# Mutating a minibinder against a rhomboid-family protein

The target is an Actinomycetes integral membrane protein of the rhomboid family, or possibly one domain of it: METQHSDAITRRGTDHAIVYWRPGCPYCEHLLSGLDADDARISLVNIWTDPEAAAFVRSLQDGNELVPTVVVGERVLTAPDGPEVLAALG

The starting binder is a helical miniprotein of 75 residues: SKKYKKIRKKLRKRFKKVIKYFEKKISPKQVKQFKAFLEKMLNKLTDEELLKFYKKLQKEKAMKKFIKEQFGLDR

Binder helix 2 runs from the target's D62–L66 loop segment to its A79 and Y27. Helix 3 meets target P26 and H30, while helix 4 and the tail reach target R22, W48 and E65.

All structures and outcomes here are computed predictions, and none has been measured. Each variant is compared with the baseline, the best design so far. Residues belong to the binder unless marked as the target's.

## Q33S and F66W

What follows from pairing Q33S with F66W? The variant comes out ahead in the prediction and becomes the baseline. Q33 hydrogen-bonds to target Q61 and N64, whereas the shorter serine bonds to target D62. F66 rests against target P26, while tryptophan only grazes target R22 and P26. Either mutation could be responsible.

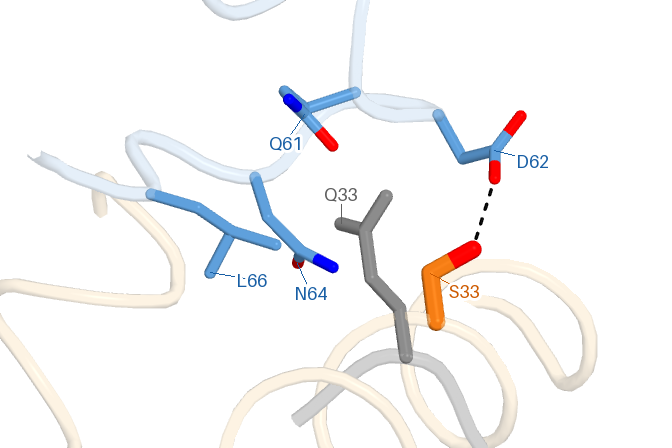
Q33S near target Q61, D62 and N64, with the old side chain gray, the new one orange and target residues blue. These views use one predicted model apiece and draw its polar contacts as dashes; the text follows the consensus of the predictions, so the two can differ.

## S33Q, F37Y and E69K

How do S33Q, F37Y and E69K fare together? They are predicted to be harmful. Q33 regains its earlier partners and Y37 bonds to the backbone of target V67. However, K69 replaces a salt bridge to target R22 with a like-charge pairing, which may outweigh those gains.

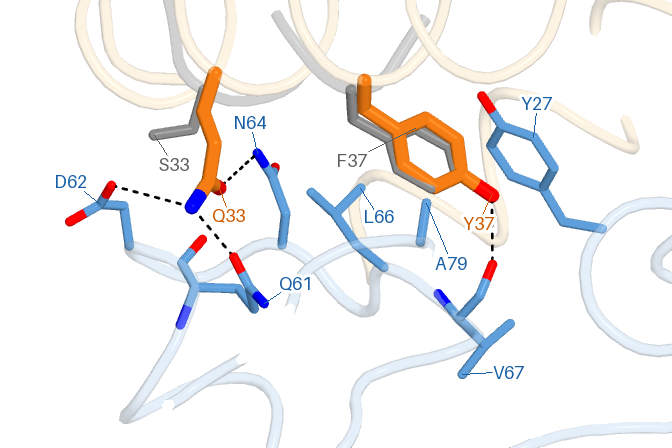
F37Y and S33Q near target Q61, D62, L66 and V67.

## Q70H

What does Q70H do alone? It is expected to enhance affinity and is carried forward. The backbone hydrogen bond to target E65 persists, and the ring adds contact with target L66. W66 also gains a bond to the backbone of target G24. A closer fit along the loop plausibly helps.

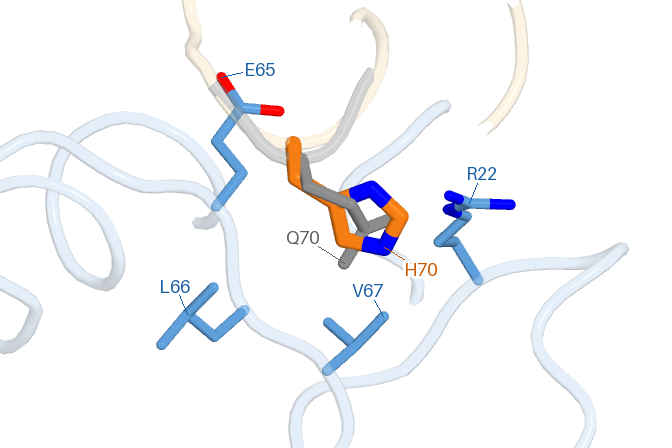
Q70H beside target R22, E65, L66 and V67.

## K29Y, Q30N and F37W

What happens with K29Y, Q30N and F37W? They are predicted to be severely damaging, and the binder cannot be placed reliably. In the baseline, K29 pairs with target D62, Q30 bonds to target G63 and N64, and F37 fits against target L66, V67 and A79. Lost charge, shorter reach or added bulk could each matter.

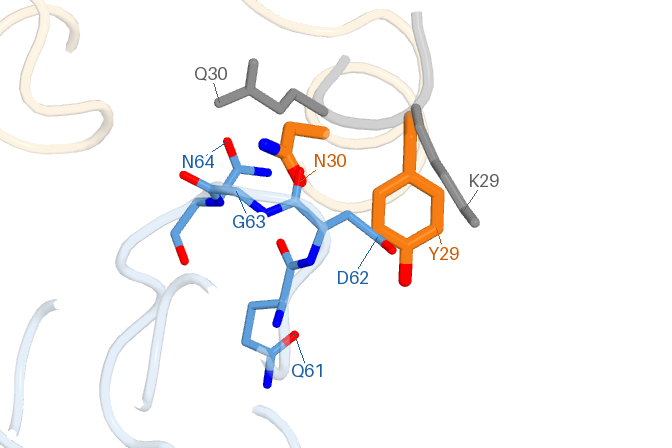
Q30N and K29Y, overlaid on the earlier design's pose, near target D62, G63 and N64.

## W66T and E69M

Where do W66T and E69M leave the design? It comes out behind in the prediction. Threonine loses tryptophan's contacts with target G24 and P26. Methionine touches target R22 but cannot form glutamate's salt bridge, so both mutations may carry a cost.

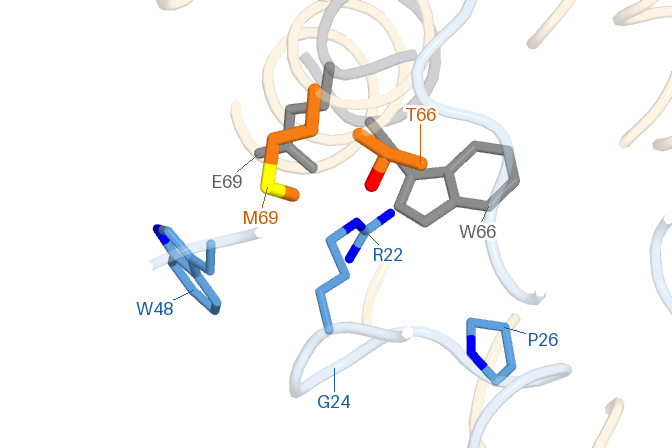
E69M and W66T near target R22, G24, P26 and W48.

## W66F and I67F

How does W66F combine with I67F? The pair is expected to reduce affinity sharply. Phenylalanine lacks the ring NH with which tryptophan can bond to target G24. Position 67 has no stable target contact before or after, so any harm there is probably indirect.

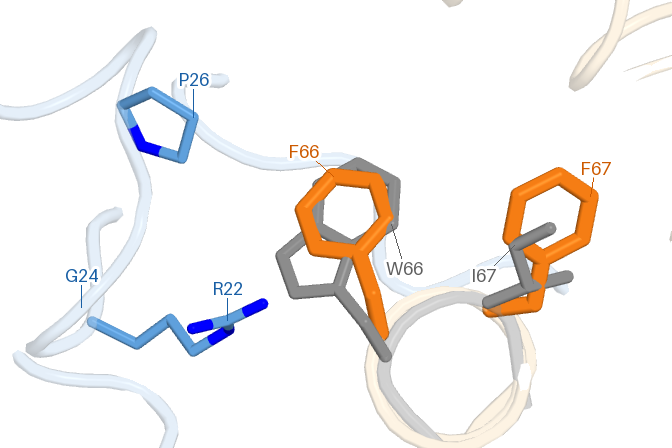
W66F and I67F with target R22, G24 and P26.

## W66L and E69M

What about W66L alongside E69M? This variant is predicted to be harmful. Leucine merely brushes target R22, losing contact with target G24 and P26. Methionine stays against target W48, but the salt bridge is gone. Hydrophobic contact seems not to replace the lost polar bonds.

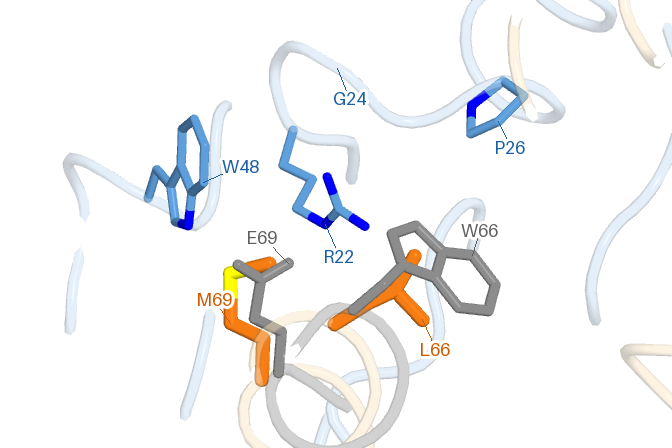
E69M and W66L near target R22, G24, P26 and W48.

## Q30R, S33Y and R75L

What comes of Q30R, S33Y and R75L? The variant falls far behind in the prediction, with no dependable binding arrangement. Larger side chains replace those bonding to target D62, G63 and N64, and leucine cannot keep R75's salt bridge to target E65. Crowding and lost charge pairing are possible causes.

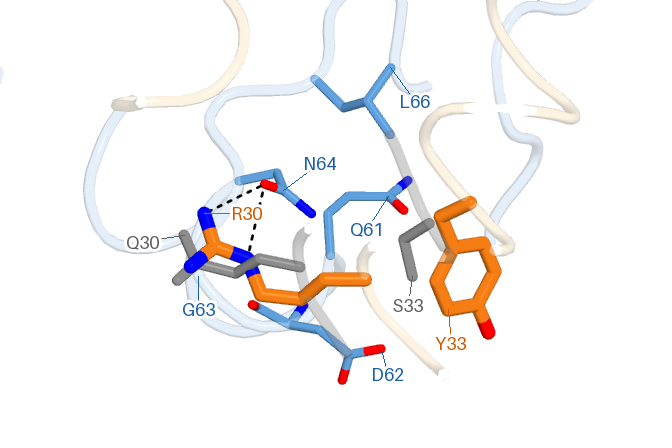
Q30R and S33Y by target D62, G63 and N64.

## K10E, S33Q and H70Q

What if K10E accompanies the reversions S33Q and H70Q? Affinity is expected to drop greatly. Position 10 has no lasting target contact in either form. Q33 adds contacts with target Q61 and L66, while Q70 loses histidine's contact with the latter. The result fits a preference for S33 and H70 without isolating either.

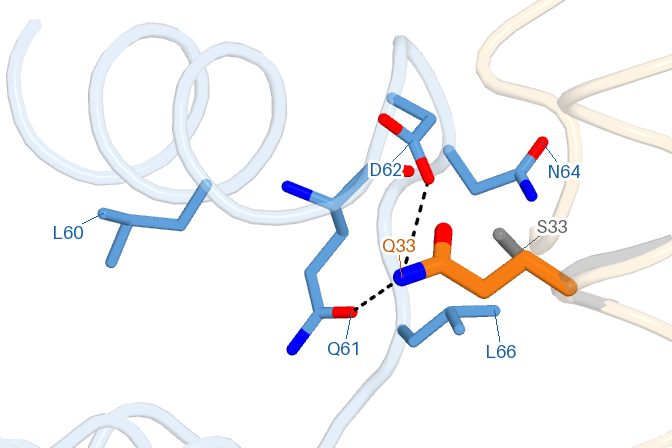
S33Q near target Q61, D62 and L66.

## K40T, K44V and E49Q

What is the effect of removing charges through K40T, K44V and E49Q? It is predicted to be damaging. T40 no longer reaches target T78 or A79. V44 still touches target Y27 but forfeits salt bridges to target D81 and E84. Q49 preserves the bond to target H30, making the missing lysines the likelier cause.

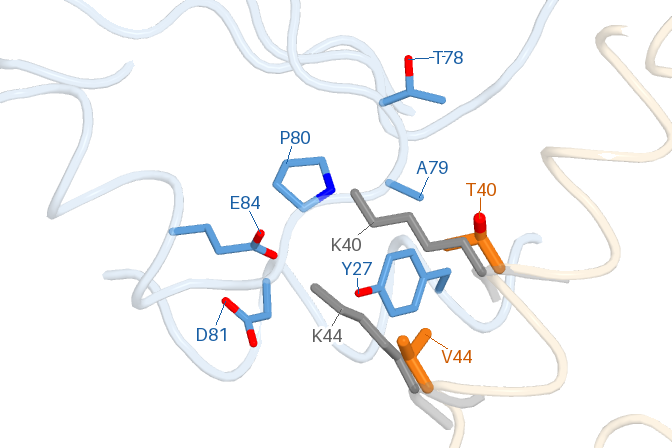
K44V and K40T near target Y27, T78, D81 and E84.

## F53Y and H70S

How do F53Y and H70S compare with the baseline? They come out far behind in the prediction. Y53 keeps its contact with target P26 and adds a hydrogen bond to target E29. Serine retains the backbone bond to target E65 but loses contact with target L66, again suggesting that the histidine ring matters.

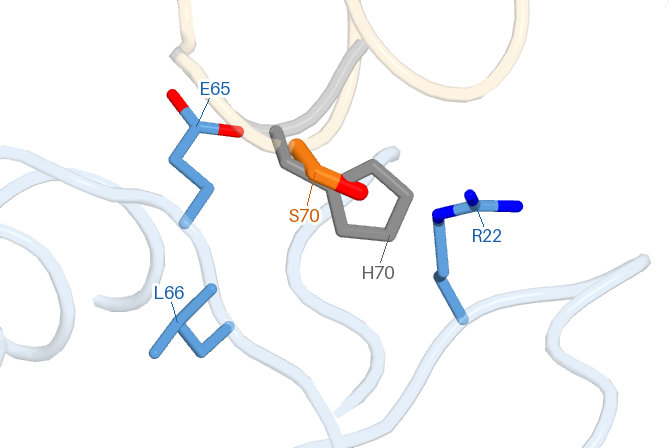
H70S beside target R22, E65 and L66.

## F34I, F37Y and Y54S

What do F34I, F37Y and Y54S bring? They are predicted to be advantageous, and all enter the baseline. Position 34 shifts from target L66 to target N64, while position 54 remains without stable target contact. Y37 keeps phenylalanine's contacts, adds target Y27 and bonds to the backbone of target V67. H70 also gains a bond to that backbone and touches target C25.

Tyrosine seems to suit a hydrophobic patch with an available backbone partner. Yet F37Y also appears in the unfavorable variant containing E69K, so it cannot take sole credit.

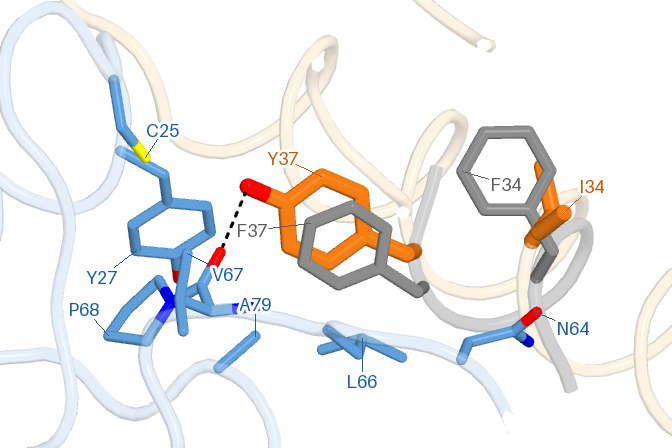
F37Y and F34I among target Y27, N64, L66, V67 and A79.

## L45G, F71L and G72I

How does the binder respond to L45G, F71L and G72I? They are predicted to be very harmful, leaving its placement uncertain. In the baseline, L45 covers target P26 and H30, F71 lies against target N64 and L66, and G72's backbone bonds to target R58. The mutations may remove packing and restrict a turn that glycine permits.

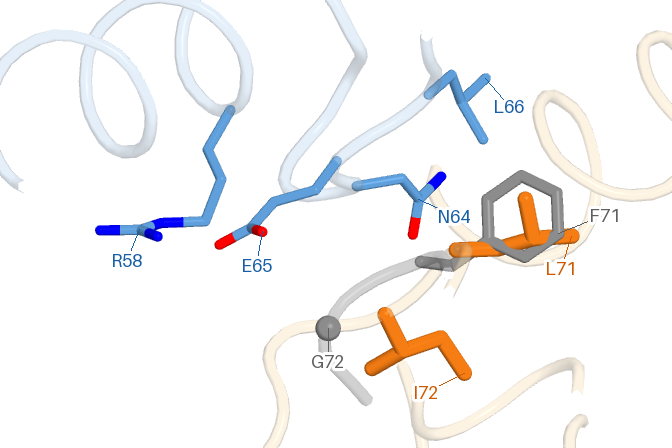
F71L and G72I near target R58, N64, E65 and L66.

## K40Y and E49S

What results from K40Y with E49S? A large reduction in affinity is expected. Tyrosine still touches target A79 but loses lysine's bonds to the backbone of target T78 and A79. Serine loses the bond to target H30, probably because it is too short.

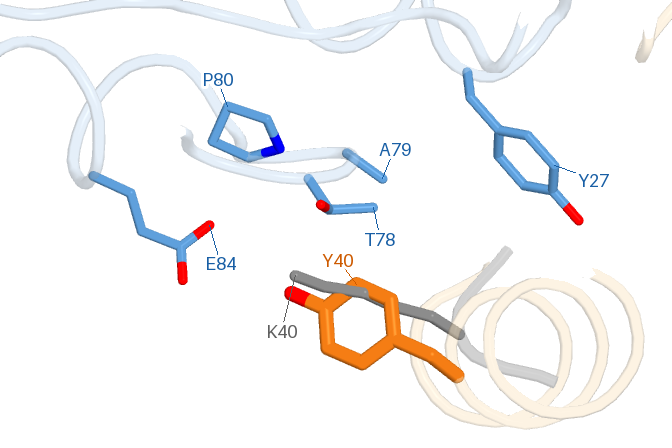
K40Y near target Y27, T78 and A79.

## K40Y and R75Y

And if K40Y is paired with R75Y? That is predicted to be highly damaging, and no trustworthy model of the complex emerges. The mutations remove the amine that bonds to target T78 and A79 and the charge that pairs with target E65. Either loss could contribute.

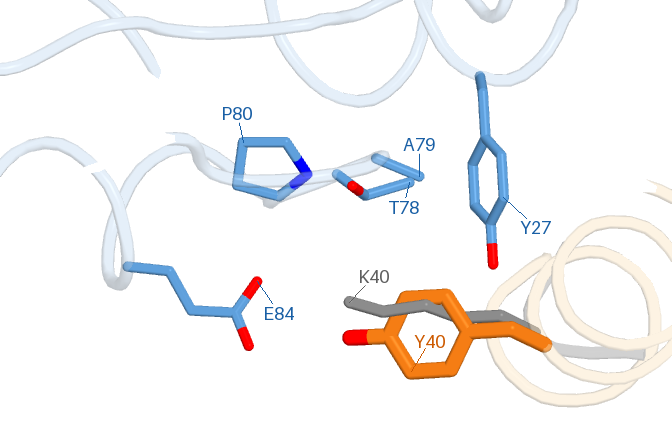
K40Y with target T78, A79, P80 and E84.

## E49S and W66D

Where does the E49S and W66D variant land? It comes out behind in the prediction. Neither new side chain holds a target contact. W66 only grazes target R22 and P26 in this baseline, so the clearest loss is E49's bond to target H30, though aspartate's charge may also matter.

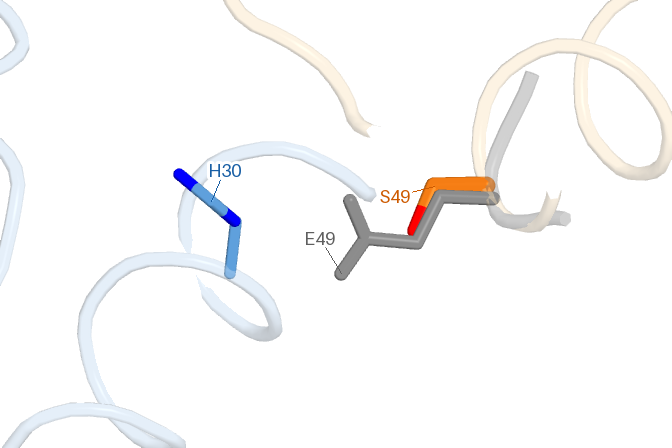
E49S opposite target H30.

## Q30L

What does Q30L change by itself? It is expected to reduce affinity substantially. Leucine still touches target N64, but the hydrogen bonds to that residue vanish, as does S33's bond to target D62. This isolated mutation suggests that the loop needs a polar partner here.

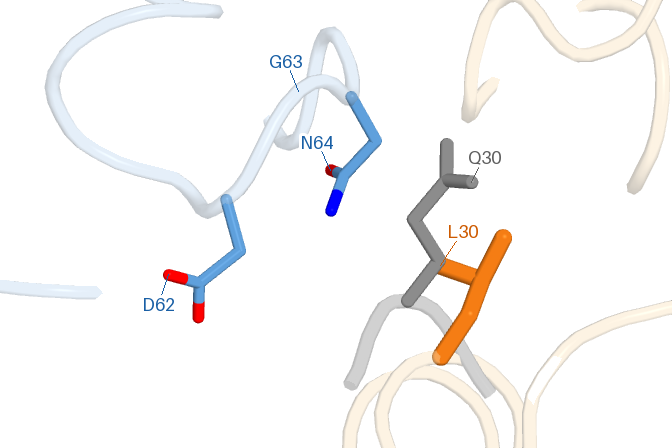
Q30L beside target D62, G63 and N64.

## The resulting design

The best design carries Q33S, F34I, F37Y, Y54S, F66W and Q70H. It comes out far ahead of the start in the prediction, with a confidently modelled interface.

Its sequence is: SKKYKKIRKKLRKRFKKVIKYFEKKISPKQVKSIKAYLEKMLNKLTDEELLKFSKKLQKEKAMKKWIKEHFGLDR

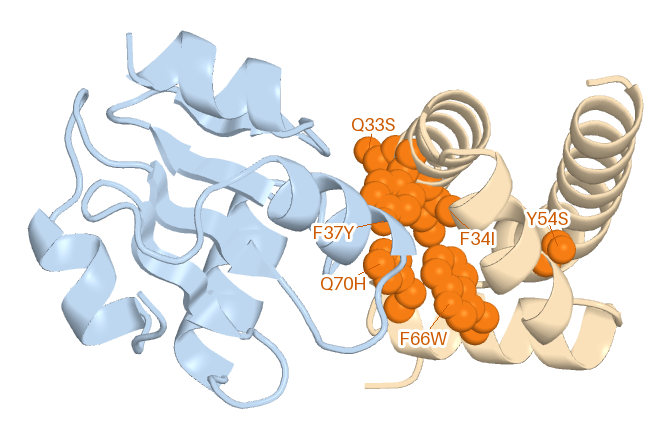
The final complex, with the target pale blue, the binder pale orange and side chains that differ from the start as orange spheres.

## What this target wants from a binder

Along the target's D62–N64 loop, the predictions favor hydrogen-bonding partners: glutamine at 30 and a small serine at 33. Around target L66 and V67, they favor the rings of Y37, H70 and F71, which combine packing with bonds to the target backbone. Only positions 30 and 70 are tested alone, so the other preferences are less certain.

Target P26 and Y27 take hydrophobic contact from M41, L45 and F53. Nearby, long polar side chains are favored: K40 for the backbone of target T78 and A79, K44 for target D81, and E49 for target H30. The predictions also favor keeping W66, E69 beside target W48, glycine at 72, and R75 paired with target E65.

They argue against leucine at 30, and against combinations that add bulk at the polar loop, remove the ring at 70, replace K40 or set a positive charge beside target R22. An added hydrogen bond does not guarantee a predicted gain when other interactions are lost.